# Mutating a minibinder against the Replication protein A 14 kDa subunit

The target was the Replication protein A 14 kDa subunit from Wickerhamomyces.

Target sequence: MADSTPRIDGSLLEQYKNRTVRVIGKVEQIDGSNLKLYTPSDNSNNLSITVSTTPDLEFQQGIWYEIIGRVLDNLTLRAIDIQNFGENINEKAVAGLVKYSNKSSEIFYE

Starting binder: MSLDRFIDRMLSNKEVYGLGSNEVLLVIAIAVEMGIKSSQLYDFAREVYEEFMKEKEKRGEEGELSDKTVIRIIKRIAKKYANR

Every structure and effect described here was predicted, and none was measured.

## 1. D4->N/A29->V

Carrying D4->N/A29->V, the binder was predicted to bind more strongly than the starting design. Binder position 4 traded its salt bridge with target R7 for a hydrogen bond, lost its bond to target S101 and met target S4. The larger V29 kept alanine's partners, target A93 and L97, and may have filled that nonpolar patch better. Neither mutation could be credited alone, and the pair became the working design.

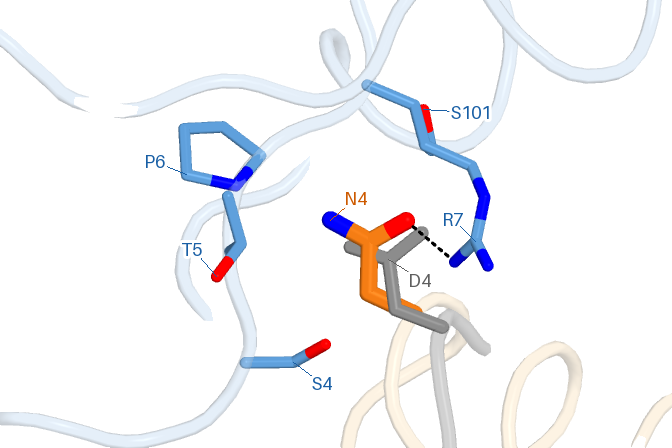
D4->N near target S4, R7 and S101, with the old side chain gray, the new one orange and target residues blue. The close-ups each come from a single predicted structure, whose polar contacts are dashed; the text goes by what most predictions agree on, which may be fewer bonds.

## 2. L3->T

Per the model, binding after L3->T fell below that of the working design. Leucine, in the binder's first helix, had rested against target Y100, S101 and F108. Threonine reached only F108, and was probably too short and polar for this aromatic patch. Leucine stayed.

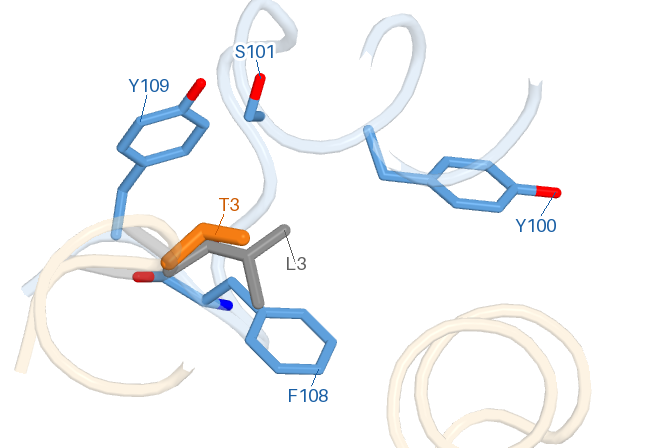
L3->T beside target Y100, S101 and F108.

## 3. I7->M

According to the prediction, the I7->M mutant bound about as well as the working design. Methionine kept target R7 and L97 and added F85, but binder N4 and D8 each lost a hydrogen bond. Gain and loss may have cancelled, and the mutation was not kept.

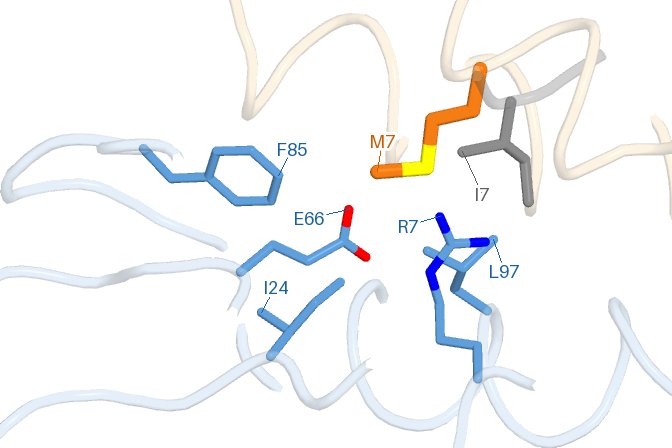
I7->M among target R7, F85 and L97.

## 4. I7->F/I28->T

With I7->F/I28->T on the binder, predicted affinity increased. F7 touched target R7, F85 and L97, as methionine had, though a rigid ring may fit them more snugly. In the second helix, T28 grazed target L97, where isoleucine had made no lasting contact. Their shares could not be separated, and both entered the working design.

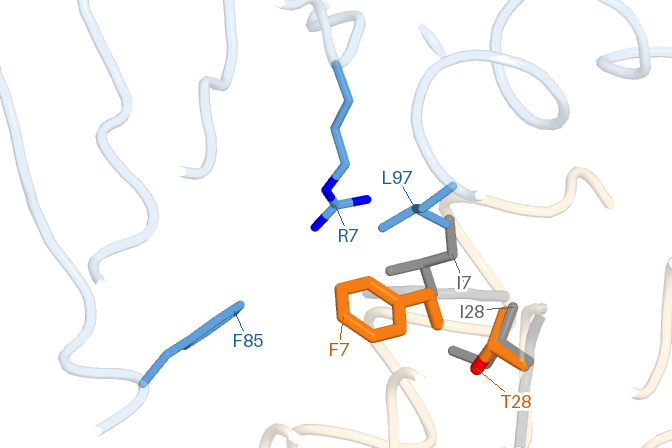
I7->F/I28->T with target R7, F85 and L97.

## 5. F7->G/L25->Y

Binding was modelled for F7->G/L25->Y, which hurt it severely. No reliable bound arrangement emerged, so only the old contacts offered clues. Glycine removed the ring lying against target R7, F85 and L97, while tyrosine may have been too bulky for leucine's place beside target A93, V94 and L97. Both were discarded.

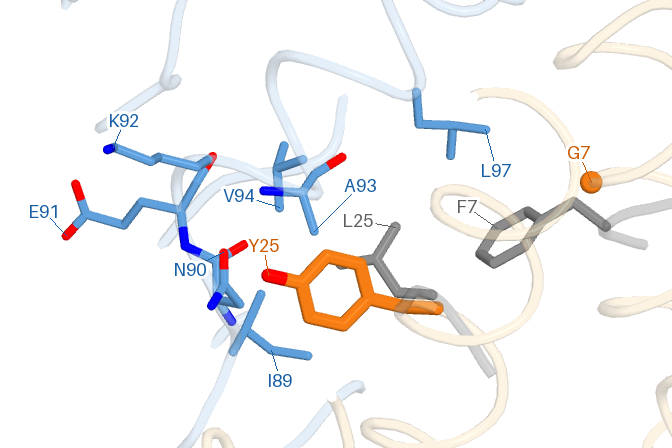
F7->G/L25->Y laid onto the earlier design's pose, near target A93, V94 and L97.

## 6. F7->H

In the computed complex, F7->H was an affinity-reducing change. Histidine held on to target L97 but lost R7 and F85. A ring alone was apparently not enough, as this one is smaller and more polar. The working design kept F7.

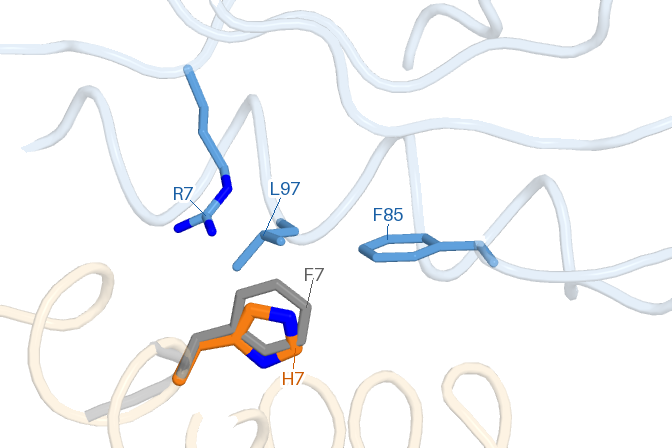
F7->H with target R7, F85 and L97.

## 7. S21->V

Carrying S21->V, the binder was expected to bind much like the working design. In the second helix, valine kept serine's contact with target F85 and added I89. Elsewhere, binder L25 and S38 gained contacts while L3 lost target F108. The contacts did not explain the lack of benefit, and serine remained.

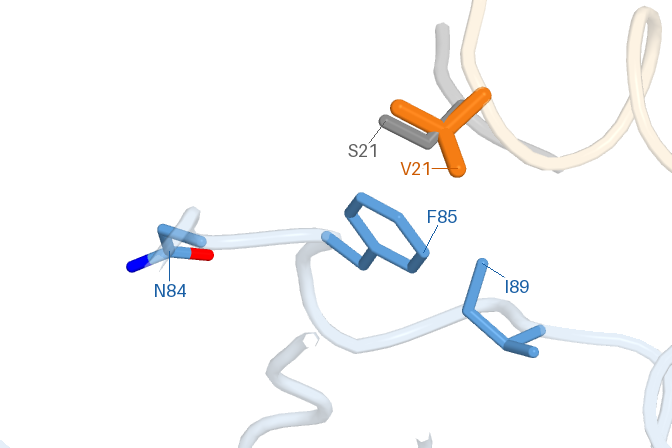
S21->V beside target N84, F85 and I89.

## 8. L26->K

Per the model, binding moved downward after L26->K. Both side chains lay against target N90, so the contacts gave no clear reason. Lysine found no acidic partner, and bringing an unpaired charge to the interface may have been costly. It was not kept.

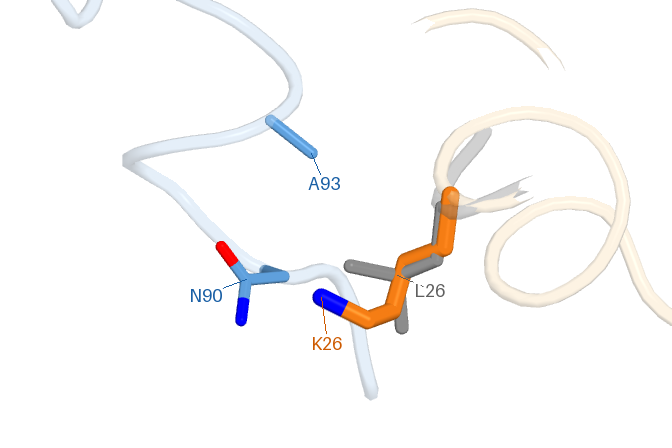
L26->K near target N90 and A93.

## 9. E33->Q

The E33->Q mutant was predicted to bind about the same as the working design. Glutamine, in the second helix, still leaned on target Y100 but lacked glutamate's hydrogen bond to it. That bond and the charge seemed to contribute little, and E33 stayed.

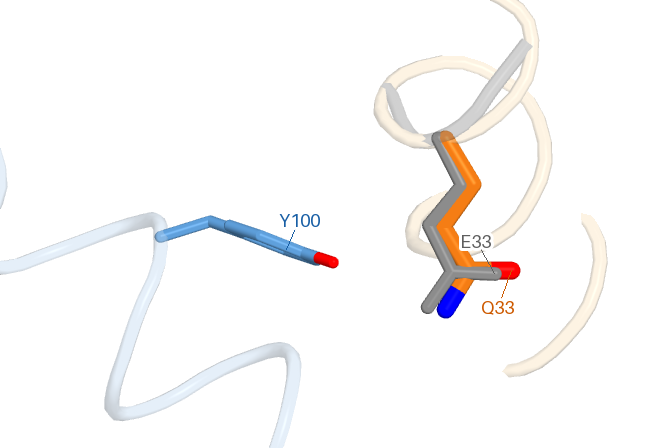
E33->Q beside target Y100.

## 10. L26->F

With L26->F on the binder, computed affinity rose. Phenylalanine kept target N90 and extended to A93, suggesting that a broad nonpolar face suited this spot. Other contacts shifted too: binder L25 moved from target A93 to I89, binder L3 moved from target F108 to I107, and binder M1 formed a backbone hydrogen bond with target F108. F26 joined the working design.

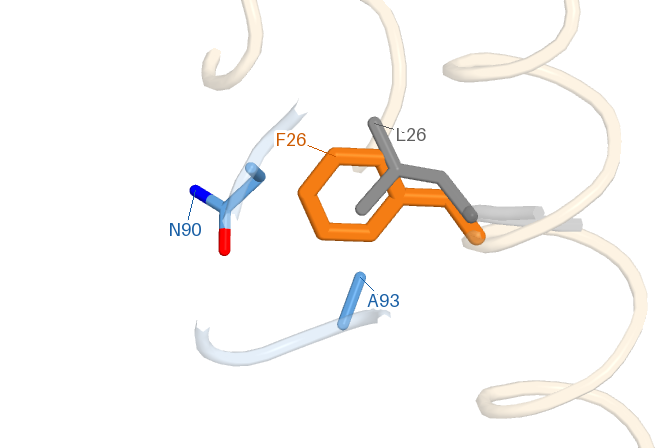
L26->F near target N90 and A93.

## 11. F6->I/K37->F

Binding was computed for F6->I/K37->F, which weakened it greatly. Binder F6 had touched target F108, and the smaller isoleucine made no lasting contact. In a binder loop, K37 had lain against the oppositely charged target E110, whereas phenylalanine only brushed target F108. Either loss could have mattered, and both mutations were dropped.

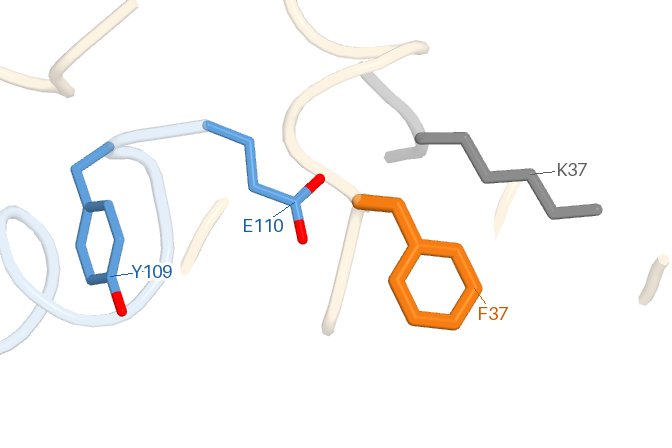
K37->F near target Y109 and E110.

## 12. F7->K/L11->V

In the modelled complex, F7->K/L11->V reduced affinity sharply. K7 formed a salt bridge with target E66, but gave up the ring's packing and put a positive charge near target R7 and R22. Binder V11 kept target F85 and added Q83. Lysine was the likelier cause, though it was not tested alone, and neither mutation was kept.

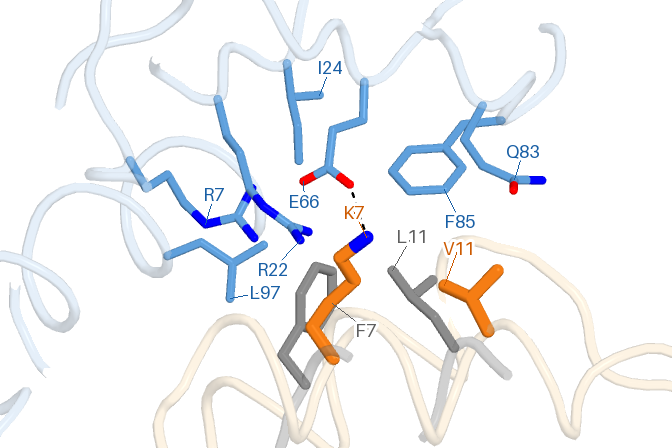
F7->K/L11->V among target R7, R22, E66, Q83 and F85.

## 13. N4->D/A31->F

Carrying N4->D/A31->F, the binder was predicted to be far weaker than the working design. Aspartate restored the original salt bridge to target R7 and hydrogen bond to S101. Binder A31 had nestled against target F108, but F31 made no stable contact, perhaps for lack of room. Binder M1 also lost its backbone bonds to target E106 and F108. The pair was discarded.

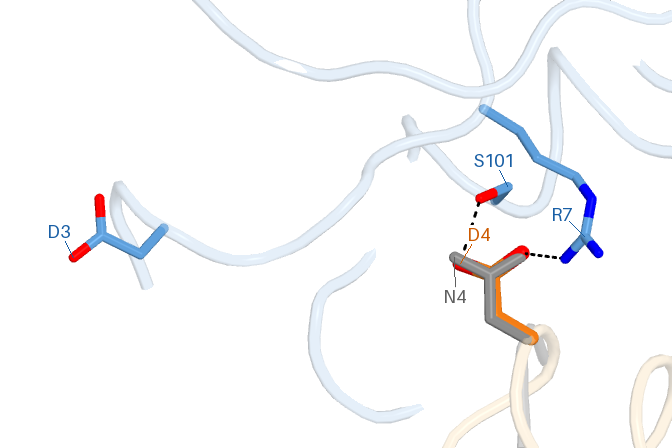
N4->D near target D3, R7 and S101.

## 14. S2->Y/F6->M

Per the model, binding dropped steeply after S2->Y/F6->M. Binder S2 had skimmed the target loop from S105 to F108, and binder F6 had met F108. Neither replacement held a contact, and binder M1 and L3 lost their hold on that loop. Removing F6 again accompanied a large loss, but again alongside another mutation. Neither was carried forward.

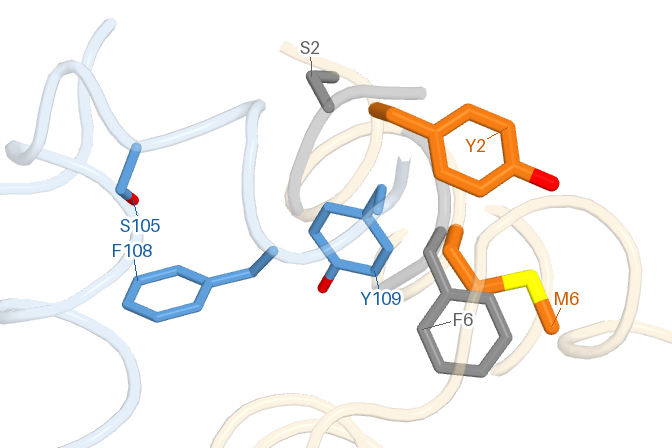
S2->Y/F6->M near target S105, F108 and Y109.

## 15. F26->M/S39->P

According to the prediction, the F26->M/S39->P mutant bound worse than the working design. Methionine touched target N90 but not A93, much as leucine had. In the binder's third helix, proline removed serine's hydrogen bond to target E110, having no donor of its own. Both losses may have contributed, so F26 and S39 stayed.

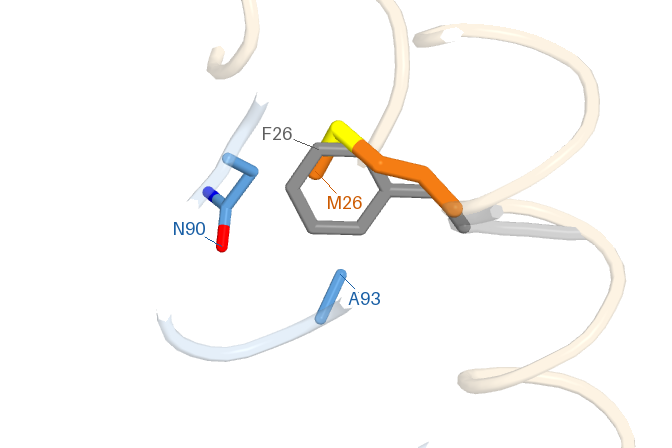
F26->M near target N90 and A93.

## 16. I36->L/S38->K

With I36->L/S38->K on the binder, predicted affinity roughly matched the working design. Binder position 36 only grazed target F108 with either residue. K38 kept the backbone hydrogen bond to target Y109 and gained a salt bridge with E110, but lost serine's packing against F108 and Y109. The exchange looked even and was not adopted.

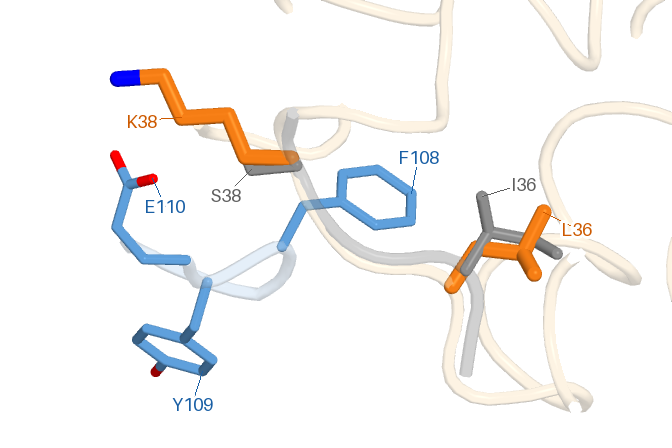
I36->L/S38->K beside target F108, Y109 and E110.

## 17. S21->V

Binding was modelled again for S21->V, now alongside F26, and this time the mutation hurt it. Valine once more touched target F85 and I89, but the contact changes elsewhere did not recur. The contacts did not explain the decline, which suggested that a mutation's effect can depend on its background. Serine was retained.

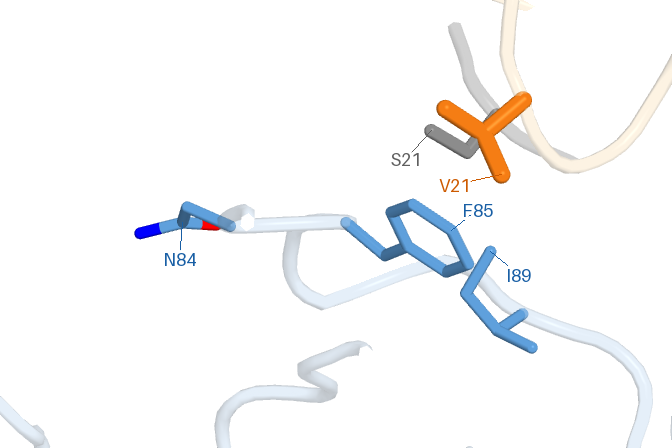
S21->V with target N84, F85 and I89.

## 18. L3->E/N22->H

In the predicted complex, L3->E/N22->H was a strongly affinity-reducing change. Binder L3 had sat among target L97, Y100, S101 and I107, a largely nonpolar site likely to disfavor a charge, and glutamate only brushed Y100 and S105. Binder H22 kept target I89 but lost N88 and the hydrogen bond to the N90 backbone. Both mutations were dropped.

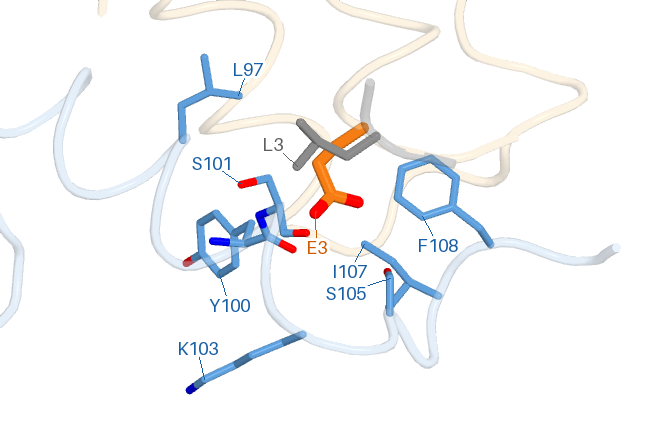
L3->E among target L97, Y100, S101, S105 and I107.

## The final design and what the target favors

The best design was mutant 10, carrying D4->N/I7->F/L26->F/I28->T/A29->V. It was predicted to bind far better than the start, with a confidently modelled interface.

Final binder: MSLNRFFDRMLSNKEVYGLGSNEVLFVTVIAVEMGIKSSQLYDFAREVYEEFMKEKEKRGEEGELSDKTVIRIIKRIAKKYANR

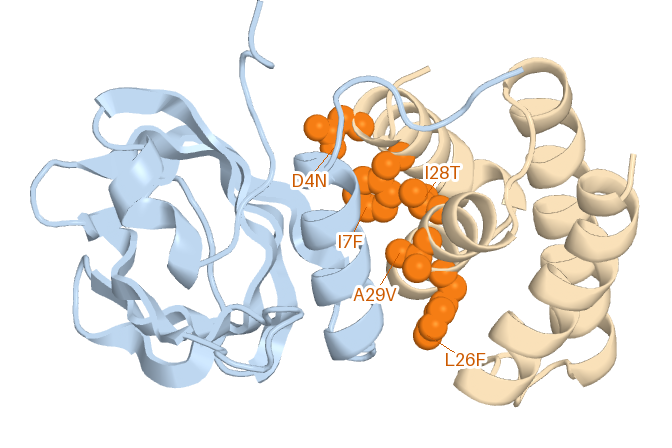
The final complex, with the target pale blue, the binder pale orange and side chains that differ from the start as orange spheres.

The predictions favored nonpolar packing from the binder's first two helices. Phenylalanine suited binder position 7, against target R7, F85 and L97, and position 26, against target N90 and A93. Leucine suited binder position 3, beside target Y100. More polar or charged replacements at these positions fared worse.

Paired mutations gave less certain support for keeping the binder's aromatic F6 and small A31 against target F108, its aliphatic L25 against target V94 and L97, and its hydrogen-bonding N22 beside target N90. The same caution applied to binder N4, T28 and V29.

The predictions argued against bulk at binder positions 2 and 31, positive charge near target R7 and R22, and loosening the grip on the target loop around F108. No mutant that gained a salt bridge while losing packing improved predicted binding.